The target is a bacterial protein of the DUF1488 family.

Target sequence: MNQGIIFSDLCQWQAESNRLKFMAQQQGVNIPCYVGLQRMQQLSGKVFLEEQEILSLFEQWRFDFEDEAEALIEQECFNDSGEIELPESV

The binder is an antibody Fv, starting as: VH: QVQLVQSGAEVKKPGSSVKVSCKASGGIFYLFVLHWVRQAPGQGLEWMGEIEVKFDATDYNQRFKGRVTITADESTSTAYMELSSLRSEDTAVYYCARRELNQRSIPFDIWGQGTLVTVSS VL: DIVMTQTPLSLSVTPGQPASISCRSSQSLLNRRGANKLHWYLQKPGQSPQLLIYEASNRFSGVPDRFSGSGSGTDFTLKISRVEAEDVGVYYCMQKHRSPATFGQGTKLEIK

Modelled complex:
């Protein structure tokens, strides 16, 4: 069990950057995590996705995204802003 | 043992606002997710929204079209729900309920006693 | 929104007899880890709702073992093996698989 990493159940679609934001916290420190639109298109097989579809896809694949984000946090794979970005493709 | 104690019944006029409190005792309030659920007389249950205290993050049922605001005050272990632009159909018992953050298997396990809000002219 | 449909909406049961309540969701409530995000509550007369069953089949702490839940995907059942007087009230199924959380219409259980 990885101690101290907790995920919020809530997420936010950011249309301006075509990313979905979800939050982790490790030992009191908030860590923003992101899933890009391209990743969502690959998972759904759809080119056009509305916000509600993106939110539904995130909930459907939440545990997979959270597991991937946790692994990146443990490997200290932060971007220049100290945040986690999931790969755009598998 | 966790308990949620809500503020008392209120009578309001249409167009006004009401703010219902939900005070927690026991447990670690910082790890709570507080939900609000209402029940009109003789009707079923309707989820209004939630707040994750740790993340100060909210989610709202869009049926209320921005009339609902949910907040939490860690210093008093109290969550609040404010419903604005009240209408007669908002007459209901308003419940707060909690879930522990990251306990995703067990939903609303502790409920407040409910607060009757009556909206009448 | 996921629509939750309960049947029956009302039932009268002789004490000591079984009762069964059905709940159907408009979408599957089964997540990718195999958990059904369907829960059962009881609201006794004049009281707040109380949790009975979580994730379709797990009894919550303190709930008598005469209560059991079953089902998967879109079809779920709550069973009471022997109804007692204290079981009177309205039973609700609820999903927390997709926001917003939604409840069934409720099933009123009465004693004959």
């Amino acid at each position: 069990m990885n101690q101290g990493i907790i995920f919020s159940d809530l997420c936010q679609w950011q249309a301006e950057s075509n990313r979905l934001k979800f939050m982790a916290q490790q030992q009191g420190v908030n860590i923003p995590c992101y899933v890009g639109l391209q990743r969502m298109q690959q998972l759904s097989g759809k080119v056009f996705l509305e916000e509600q579809e993106i939110l539904s896809l995130f909930e459907q694949w939440r545990f997979d995204f959270e597991d991937e984000a946790e692994a990146l946090i443990e490997q200290e794979c932060f971007n220049d802003s100290g945040e986690i970005e999931l790969p755009e493709s598998v | 043992q966790v308990q949620l104690v809500q503020s008392g019944a209120e009578v309001k006029k249409p167009g006004s606002s009401v703010k219902v409190s939900c005070k927690a005792s026991g447990g670690i309030f910082y790890l709570f997710v507080l939900h609000w659920v209402r029940q009109a007389p003789g009707q079923g249950l309707e989820w209004m929204g939630e707040i994750e205290v740790k993340f100060d993050a909210t989610d709202y049922n869009q049926r209320f079209k921005g009339r609902v605001t949910i907040t939490a005050d860690e210093s008093t272990s109290t969550a609040y729900m404010e419903l604005s632009s009240l209408r007669s159909e908002d007459t209901a018992v308003y419940y707060c309920a909690r879930r522990e953050l990251n306990q995703r298997s067990i939903p609303f396990d502790i409920w407040g006693q409910g607060t009757l809000v009556t909206v009448s002219s | 929104d996921i629509v939750m449909t309960q049947t029956p909406l009302s039932l009268s049961v002789t004490p000591g007899q079984p009762a069964s309540i059905s709940c159907r969701s408009s979408q599957s409530l089964l997540n990718r880890r195999g958990a059904n995000k369907l829960h059962w509550y009881l609201q006794k007369p004049g009281q707040s709702p109380q949790l009975l069953i979580y994730e379709a089949s797990n009894r919550f702490s303190g709930v008598p073992d005469r209560f059991s839940g079953s089902g998967s995907g879109t079809d779920f059942t709550l069973k009471i093996s022997r109804v007692e007087a204290e079981d009177v009230g309205v039973y609700y199924c609820m999903q927390k698989h997709r926001s917003p959380a939604t409840f069934g219409q409720g099933t009123k259980l009465e004693i004959k």

The site spans a target loop (Ile6 to Leu10), a strand (Met23 to Gln25) and a helical stretch (Gln52 to Asp67) rich in acidic residues. Binder residues are marked VH or VL, and unmarked residues are the target's. Numbering is sequential along each chain. All structures and binding effects here are computed, not measured. Each round edits the baseline, the best design so far.

## Round 1

Problem: VH Glu52 hydrogen-bonds to Ser8 and the Asp9 backbone, while VL Arg32 and VL Arg33 form salt bridges with Asp64 and Asp67, respectively. Might VH p.Glu52Gln + VL p.Arg32Ser + VL p.Arg33Leu weaken binding?

Solution: Yes, far poorer binding is expected, and no reliable pose emerges. Lost charge pairing may contribute, but no single edit can be blamed.

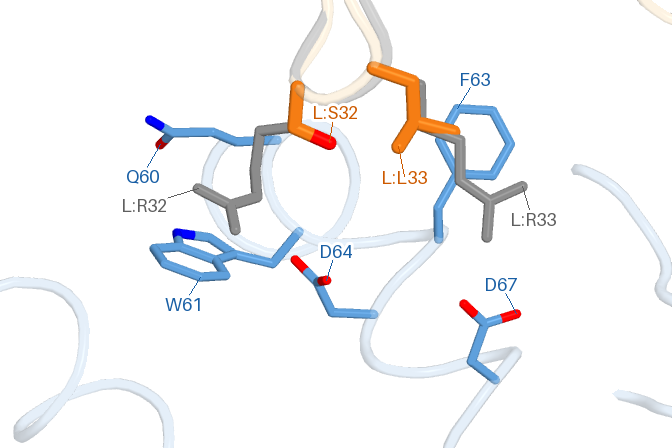
VL p.Arg32Ser + VL p.Arg33Leu overlaid on the baseline pose near Asp64 and Asp67, with old side chains gray, new ones orange and target residues blue. These views use one predicted model apiece and draw its polar contacts as dashes; only those that persist from model to model count as bonds in the text.

## Round 2

Problem: VH Glu50 grazes Leu10, VH Arg99 pairs with Asp9, and VL Arg33 contacts Phe63 and Asp67. Could VH p.Glu50Asp + VH p.Arg99Lys + VL p.Arg33Gln boost affinity?

Solution: No, it is predicted to reduce binding. The binder's placement is uncertain, and the edits' effects cannot be separated.

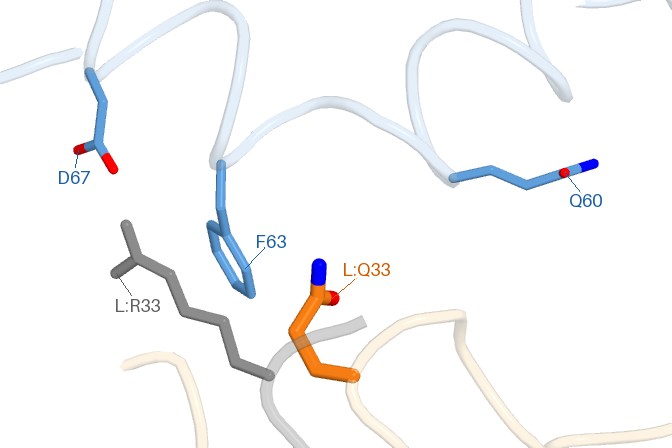
VL p.Arg33Gln beside Gln60, Phe63 and Asp67.

## Round 3

Problem: Besides hydrogen-bonding, VH Glu52 in CDR-H2 rests against Ser8 and Leu10. Does VH p.Glu52His damage the interface?

Solution: Yes, modelled binding suffers greatly. No dependable pose results; perhaps the ring cannot reproduce glutamate's hydrogen-bond geometry.

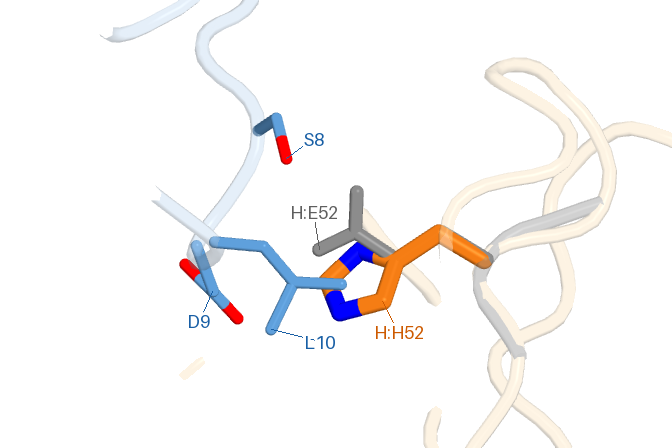
VH p.Glu52His overlaid on the baseline pose near Ser8, Asp9 and Leu10.

## Round 4

Problem: VH Asn102 touches Ile6, VL Arg32 contacts Gln60, Trp61 and Asp64, and VL Ala35 has no lasting partner. Might VH p.Asn102Tyr + VL p.Arg32Leu + VL p.Ala35Arg weaken binding?

Solution: Yes, much poorer binding is expected, with no settled pose. Added bulk or the lost salt bridge could be responsible.

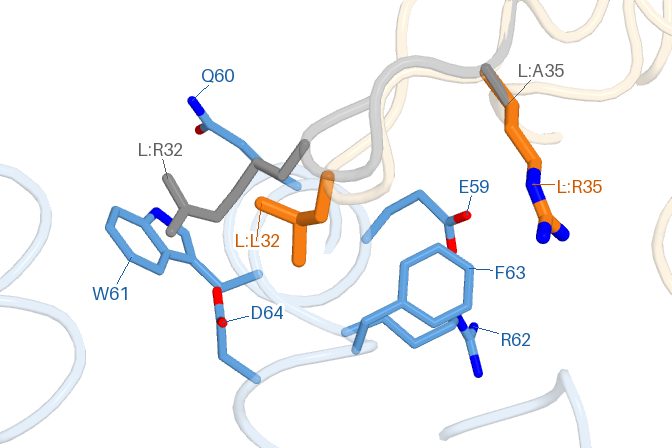
VL p.Arg32Leu + VL p.Ala35Arg overlaid on the baseline pose near Glu59 to Asp64.

## Round 5

Problem: VH Lys54 in CDR-H2 lies against Ile6 and Gln25, hydrogen-bonding to the latter. Could VH p.Lys54Leu boost affinity?

Solution: Yes, it is predicted to boost binding greatly, and the variant becomes the baseline. Leucine keeps the packing without the hydrogen bond. A nonpolar side chain probably suits Ile6 and avoids the cost of partly burying a charge.

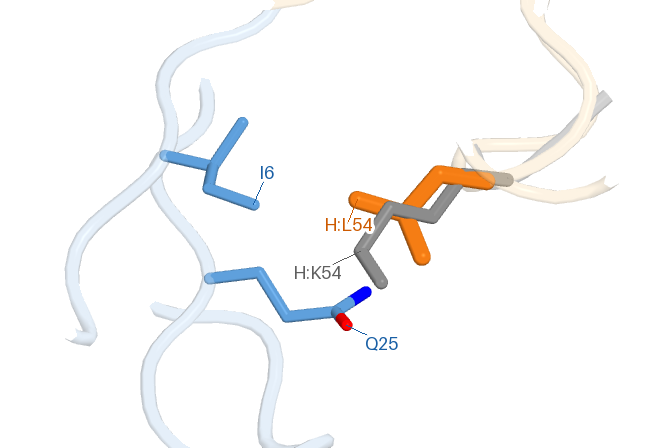
VH p.Lys54Leu beside Ile6 and Gln25.

## Round 6

Problem: VH Glu52 hydrogen-bonds to the target loop but sits near the like-charged Asp9. Does VH p.Glu52Val harm the interface?

Solution: Yes, predicted binding falls sharply, and the binder cannot be placed reliably. Losing hydrogen bonds and reach seems to outweigh any relief from repulsion.

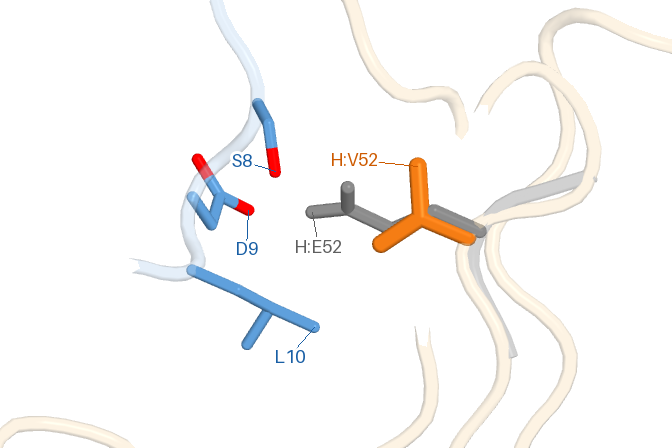
VH p.Glu52Val overlaid on the baseline pose near Ser8, Asp9 and Leu10.

## Round 7

Problem: VL Arg32 contacts Gln60, Trp61 and Asp64; VH Asn102 and VL His97 lack steady partners in this baseline. Might VH p.Asn102Gln + VL p.Arg32Ser + VL p.His97Phe weaken binding?

Solution: No; this variant is predicted to bind better, and all three edits carry forward. VH Gln102 reaches Ile6. VL Ser32 touches Trp61 and hydrogen-bonds to Asp64 and the Gln60 backbone, while VL Phe97 lies across Ser56, Glu59 and Gln60. Nearby, VL Gln27 gains a hydrogen bond to Ser56, and VL Asn31 meets Gln60. A closer fit to the helical stretch may explain the gain, though no edit earns sole credit.

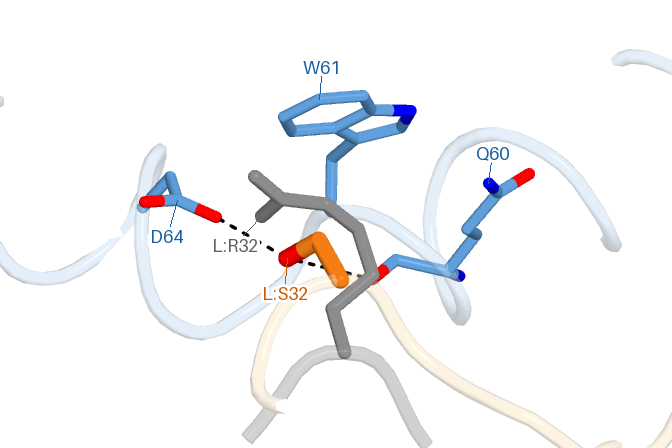
VL p.Arg32Ser beside Gln60, Trp61 and Asp64.

## Round 8

Problem: VH Ala57 in CDR-H2 only brushes Leu10. Could VH p.Ala57Leu strengthen binding?

Solution: No, computed binding stays about level, so the baseline stands. Leucine reaches Met23, but that contact apparently adds little.

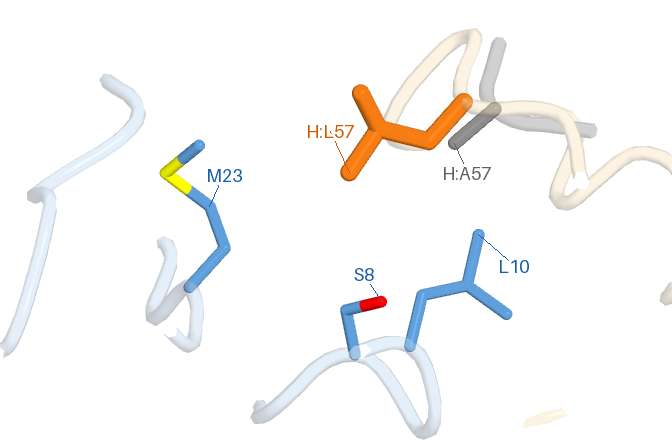
VH p.Ala57Leu beside Ser8, Leu10 and Met23.

## Round 9

Problem: VH Phe55 spans the target's loop and strand, VH Arg104 pairs with Asp9 and Glu66, and VL Arg98 hydrogen-bonds to Gln52 and Ser56. Does VH p.Phe55Leu + VH p.Arg104Tyr + VL p.Arg98Lys damage the interface?

Solution: Yes, binding is expected to suffer greatly, and the pose shifts. VH Leu55 retains only Ser8 and Met23, VH Tyr104 trades the salt bridges for a hydrogen bond to Glu66, and VL Lys98 loses steady contact. Any of these could matter.

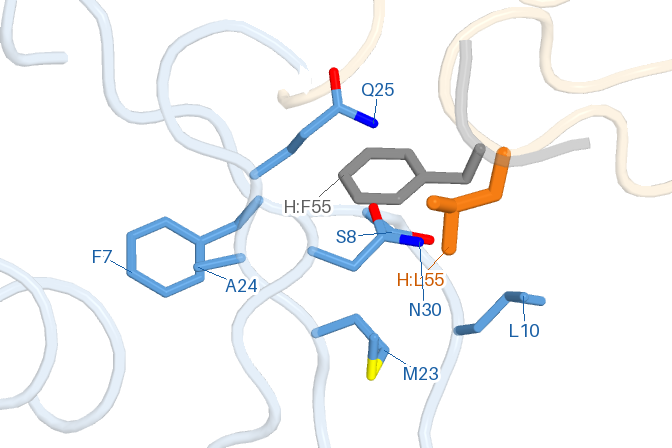
VH p.Phe55Leu beside Phe7, Ser8 and Met23 to Gln25.

## Round 10

Problem: VH Glu52 bonds to Ser8, VH Gln102 touches Ile6, and VL Arg33 now pairs with Asp64 and Asp67. Might VH p.Glu52Met + VH p.Gln102Leu + VL p.Arg33Tyr weaken binding?

Solution: Yes, far poorer binding is expected, without a trustworthy pose. Removing hydrogen-bonding and charged groups together is a plausible cause.

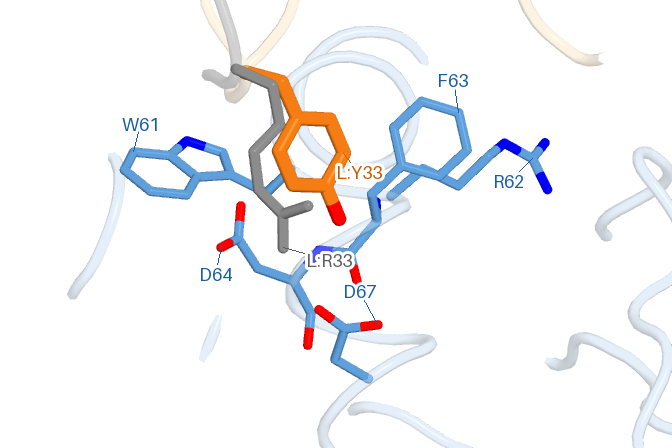
VL p.Arg33Tyr overlaid on the baseline pose near Phe63, Asp64 and Asp67.

## Round 11

Problem: VL Leu30 in CDR-L1 grazes Gln60. Could VL p.Leu30Gly boost affinity?

Solution: No, predicted binding stays about level, and the edit is dropped. Glycine also skims Gln60, suggesting that leucine contributes little. VL Arg98 loses a hydrogen bond to Gln52 at no evident cost.

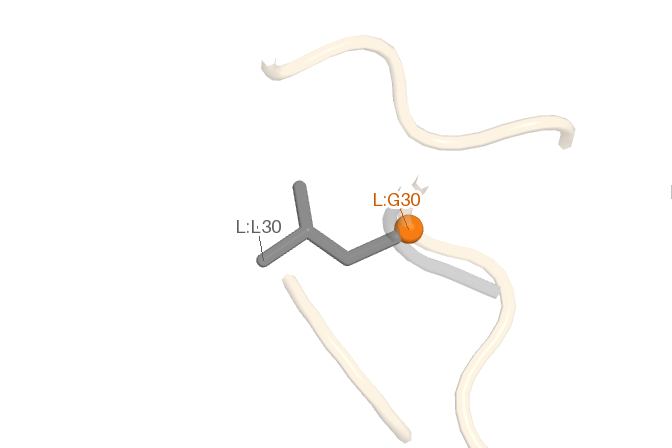
VL p.Leu30Gly, with no target residue close enough to draw.

## Round 12

Problem: VH Glu52 sits against Ser8 and Leu10 and bonds to the Asp9 backbone. Does VH p.Glu52Tyr harm the interface?

Solution: Yes, predicted binding drops steeply. Tyrosine lies along Ser8 to Leu10 and hydrogen-bonds to Asp9, but the Ser8 hydrogen bond disappears and VH Gln102 leaves Ile6. Given the other replacements, glutamate's particular shape and bonding seem important.

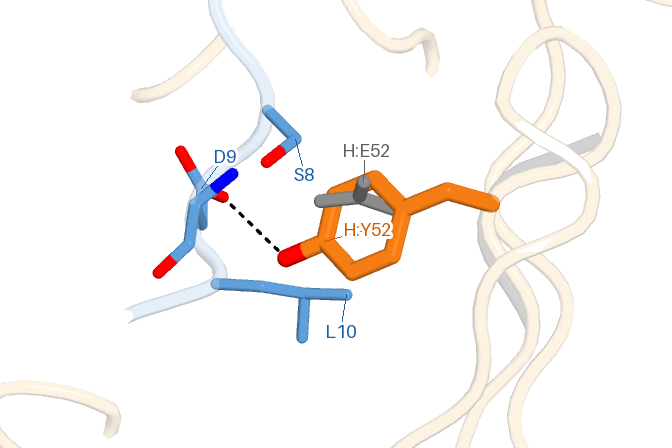
VH p.Glu52Tyr beside Ser8, Asp9 and Leu10.

## Round 13

Problem: VH Leu31 in CDR-H1 just reaches Ile6. Might VH p.Leu31Ile weaken binding?

Solution: No; similar binding is expected, and the baseline stays. Isoleucine makes no lasting contact, so the original touch seems dispensable.

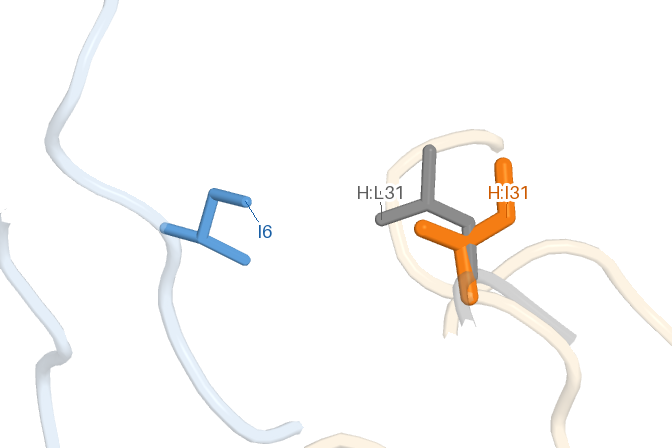
VH p.Leu31Ile near Ile6.

## Round 14

Problem: VL Ser32 in CDR-L1 hydrogen-bonds to Asp64 and the Gln60 backbone. Could VL p.Ser32Ile strengthen binding?

Solution: No, it is predicted to reduce binding greatly. Isoleucine touches Gln60 and Trp61 but loses those bonds, and VL Gln27 and VL Phe97 part from Ser56. Its branched, nonpolar side chain may prevent a close approach.

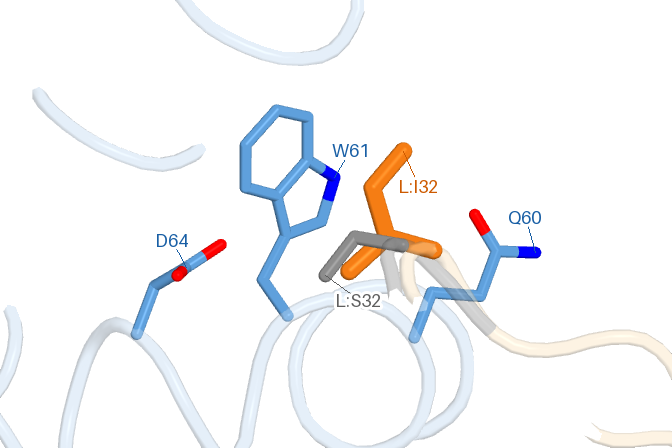
VL p.Ser32Ile beside Gln60, Trp61 and Asp64.

## Round 15

Problem: VH Leu31 makes only glancing contact with Ile6. Does VH p.Leu31Val damage the interface?

Solution: No, binding is expected to hold, though the edit is not kept. Valine has no steady partner, again suggesting a peripheral position.

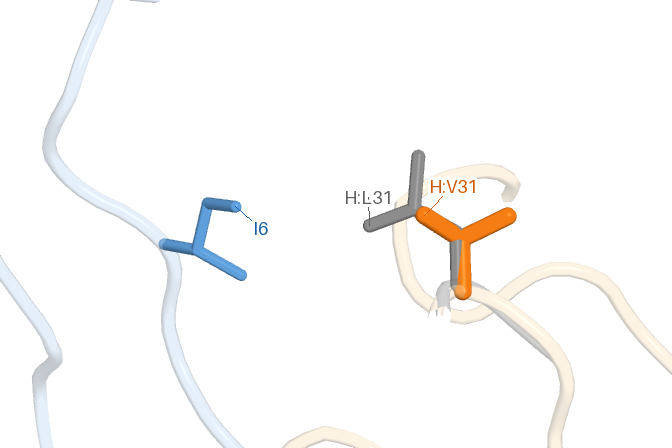
VH p.Leu31Val near Ile6.

## Round 16

Problem: VH Arg99 in CDR-H3 forms a salt bridge with Asp9. Might VH p.Arg99Lys weaken binding?

Solution: No; better binding is predicted, and the edit is kept. Lysine preserves the salt bridge while VH Arg104 and VL Arg98 shed some interactions, so the contacts do not explain the gain. Round 2's loss may therefore stem from its other edits, although that baseline differs.

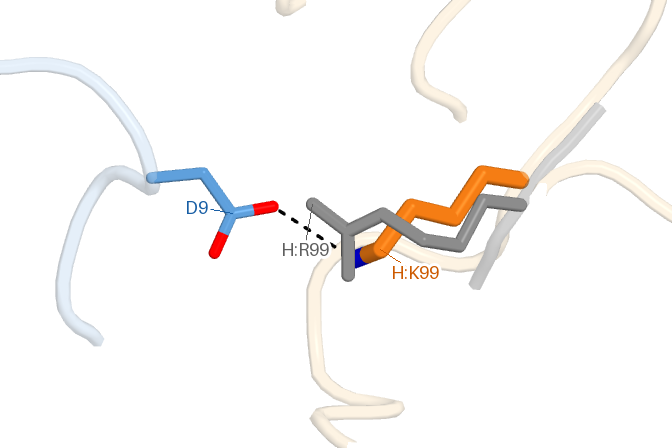
VH p.Arg99Lys beside Asp9.

## What the target wants

The best design overall carries VH p.Lys54Leu + VH p.Arg99Lys + VH p.Asn102Gln + VL p.Arg32Ser + VL p.His97Phe. Its interface is confidently modelled, and it is predicted to bind far better than the start.

Final sequence: VH: QVQLVQSGAEVKKPGSSVKVSCKASGGIFYLFVLHWVRQAPGQGLEWMGEIEVLFDATDYNQRFKGRVTITADESTSTAYMELSSLRSEDTAVYYCARKELQQRSIPFDIWGQGTLVTVSS VL: DIVMTQTPLSLSVTPGQPASISCRSSQSLLNSRGANKLHWYLQKPGQSPQLLIYEASNRFSGVPDRFSGSGSGTDFTLKISRVEAEDVGVYYCMQKFRSPATFGQGTKLEIK

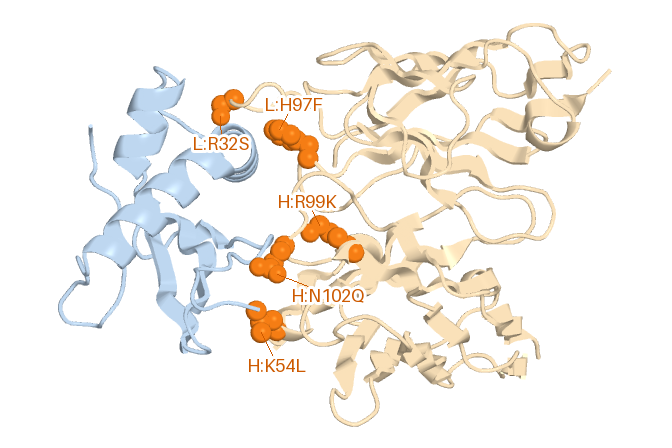
The final complex, with the target pale blue, the binder pale orange and side chains that differ from the start as orange spheres.

At the target's loop and strand, the predictions favor glutamate at VH 52 for hydrogen bonding, nonpolar leucine at VH 54 beside Ile6, and lysine over arginine at VH 99 opposite Asp9. Along the helical stretch, they favor small, polar serine at VL 32, introduced together with aromatic VL Phe97 and with VH Gln102, which meets the loop.

They also favor retaining the broad ring of VH Phe55 and the long, positive side chains of VH Arg104, VL Arg33 and VL Arg98, though that evidence comes only from combined edits. The edits tried at VH 31, VH 57 and VL 30 make little predicted difference. Above all, the predictions argue against replacing VH Glu52 or putting a bulky hydrophobic residue at VL 32.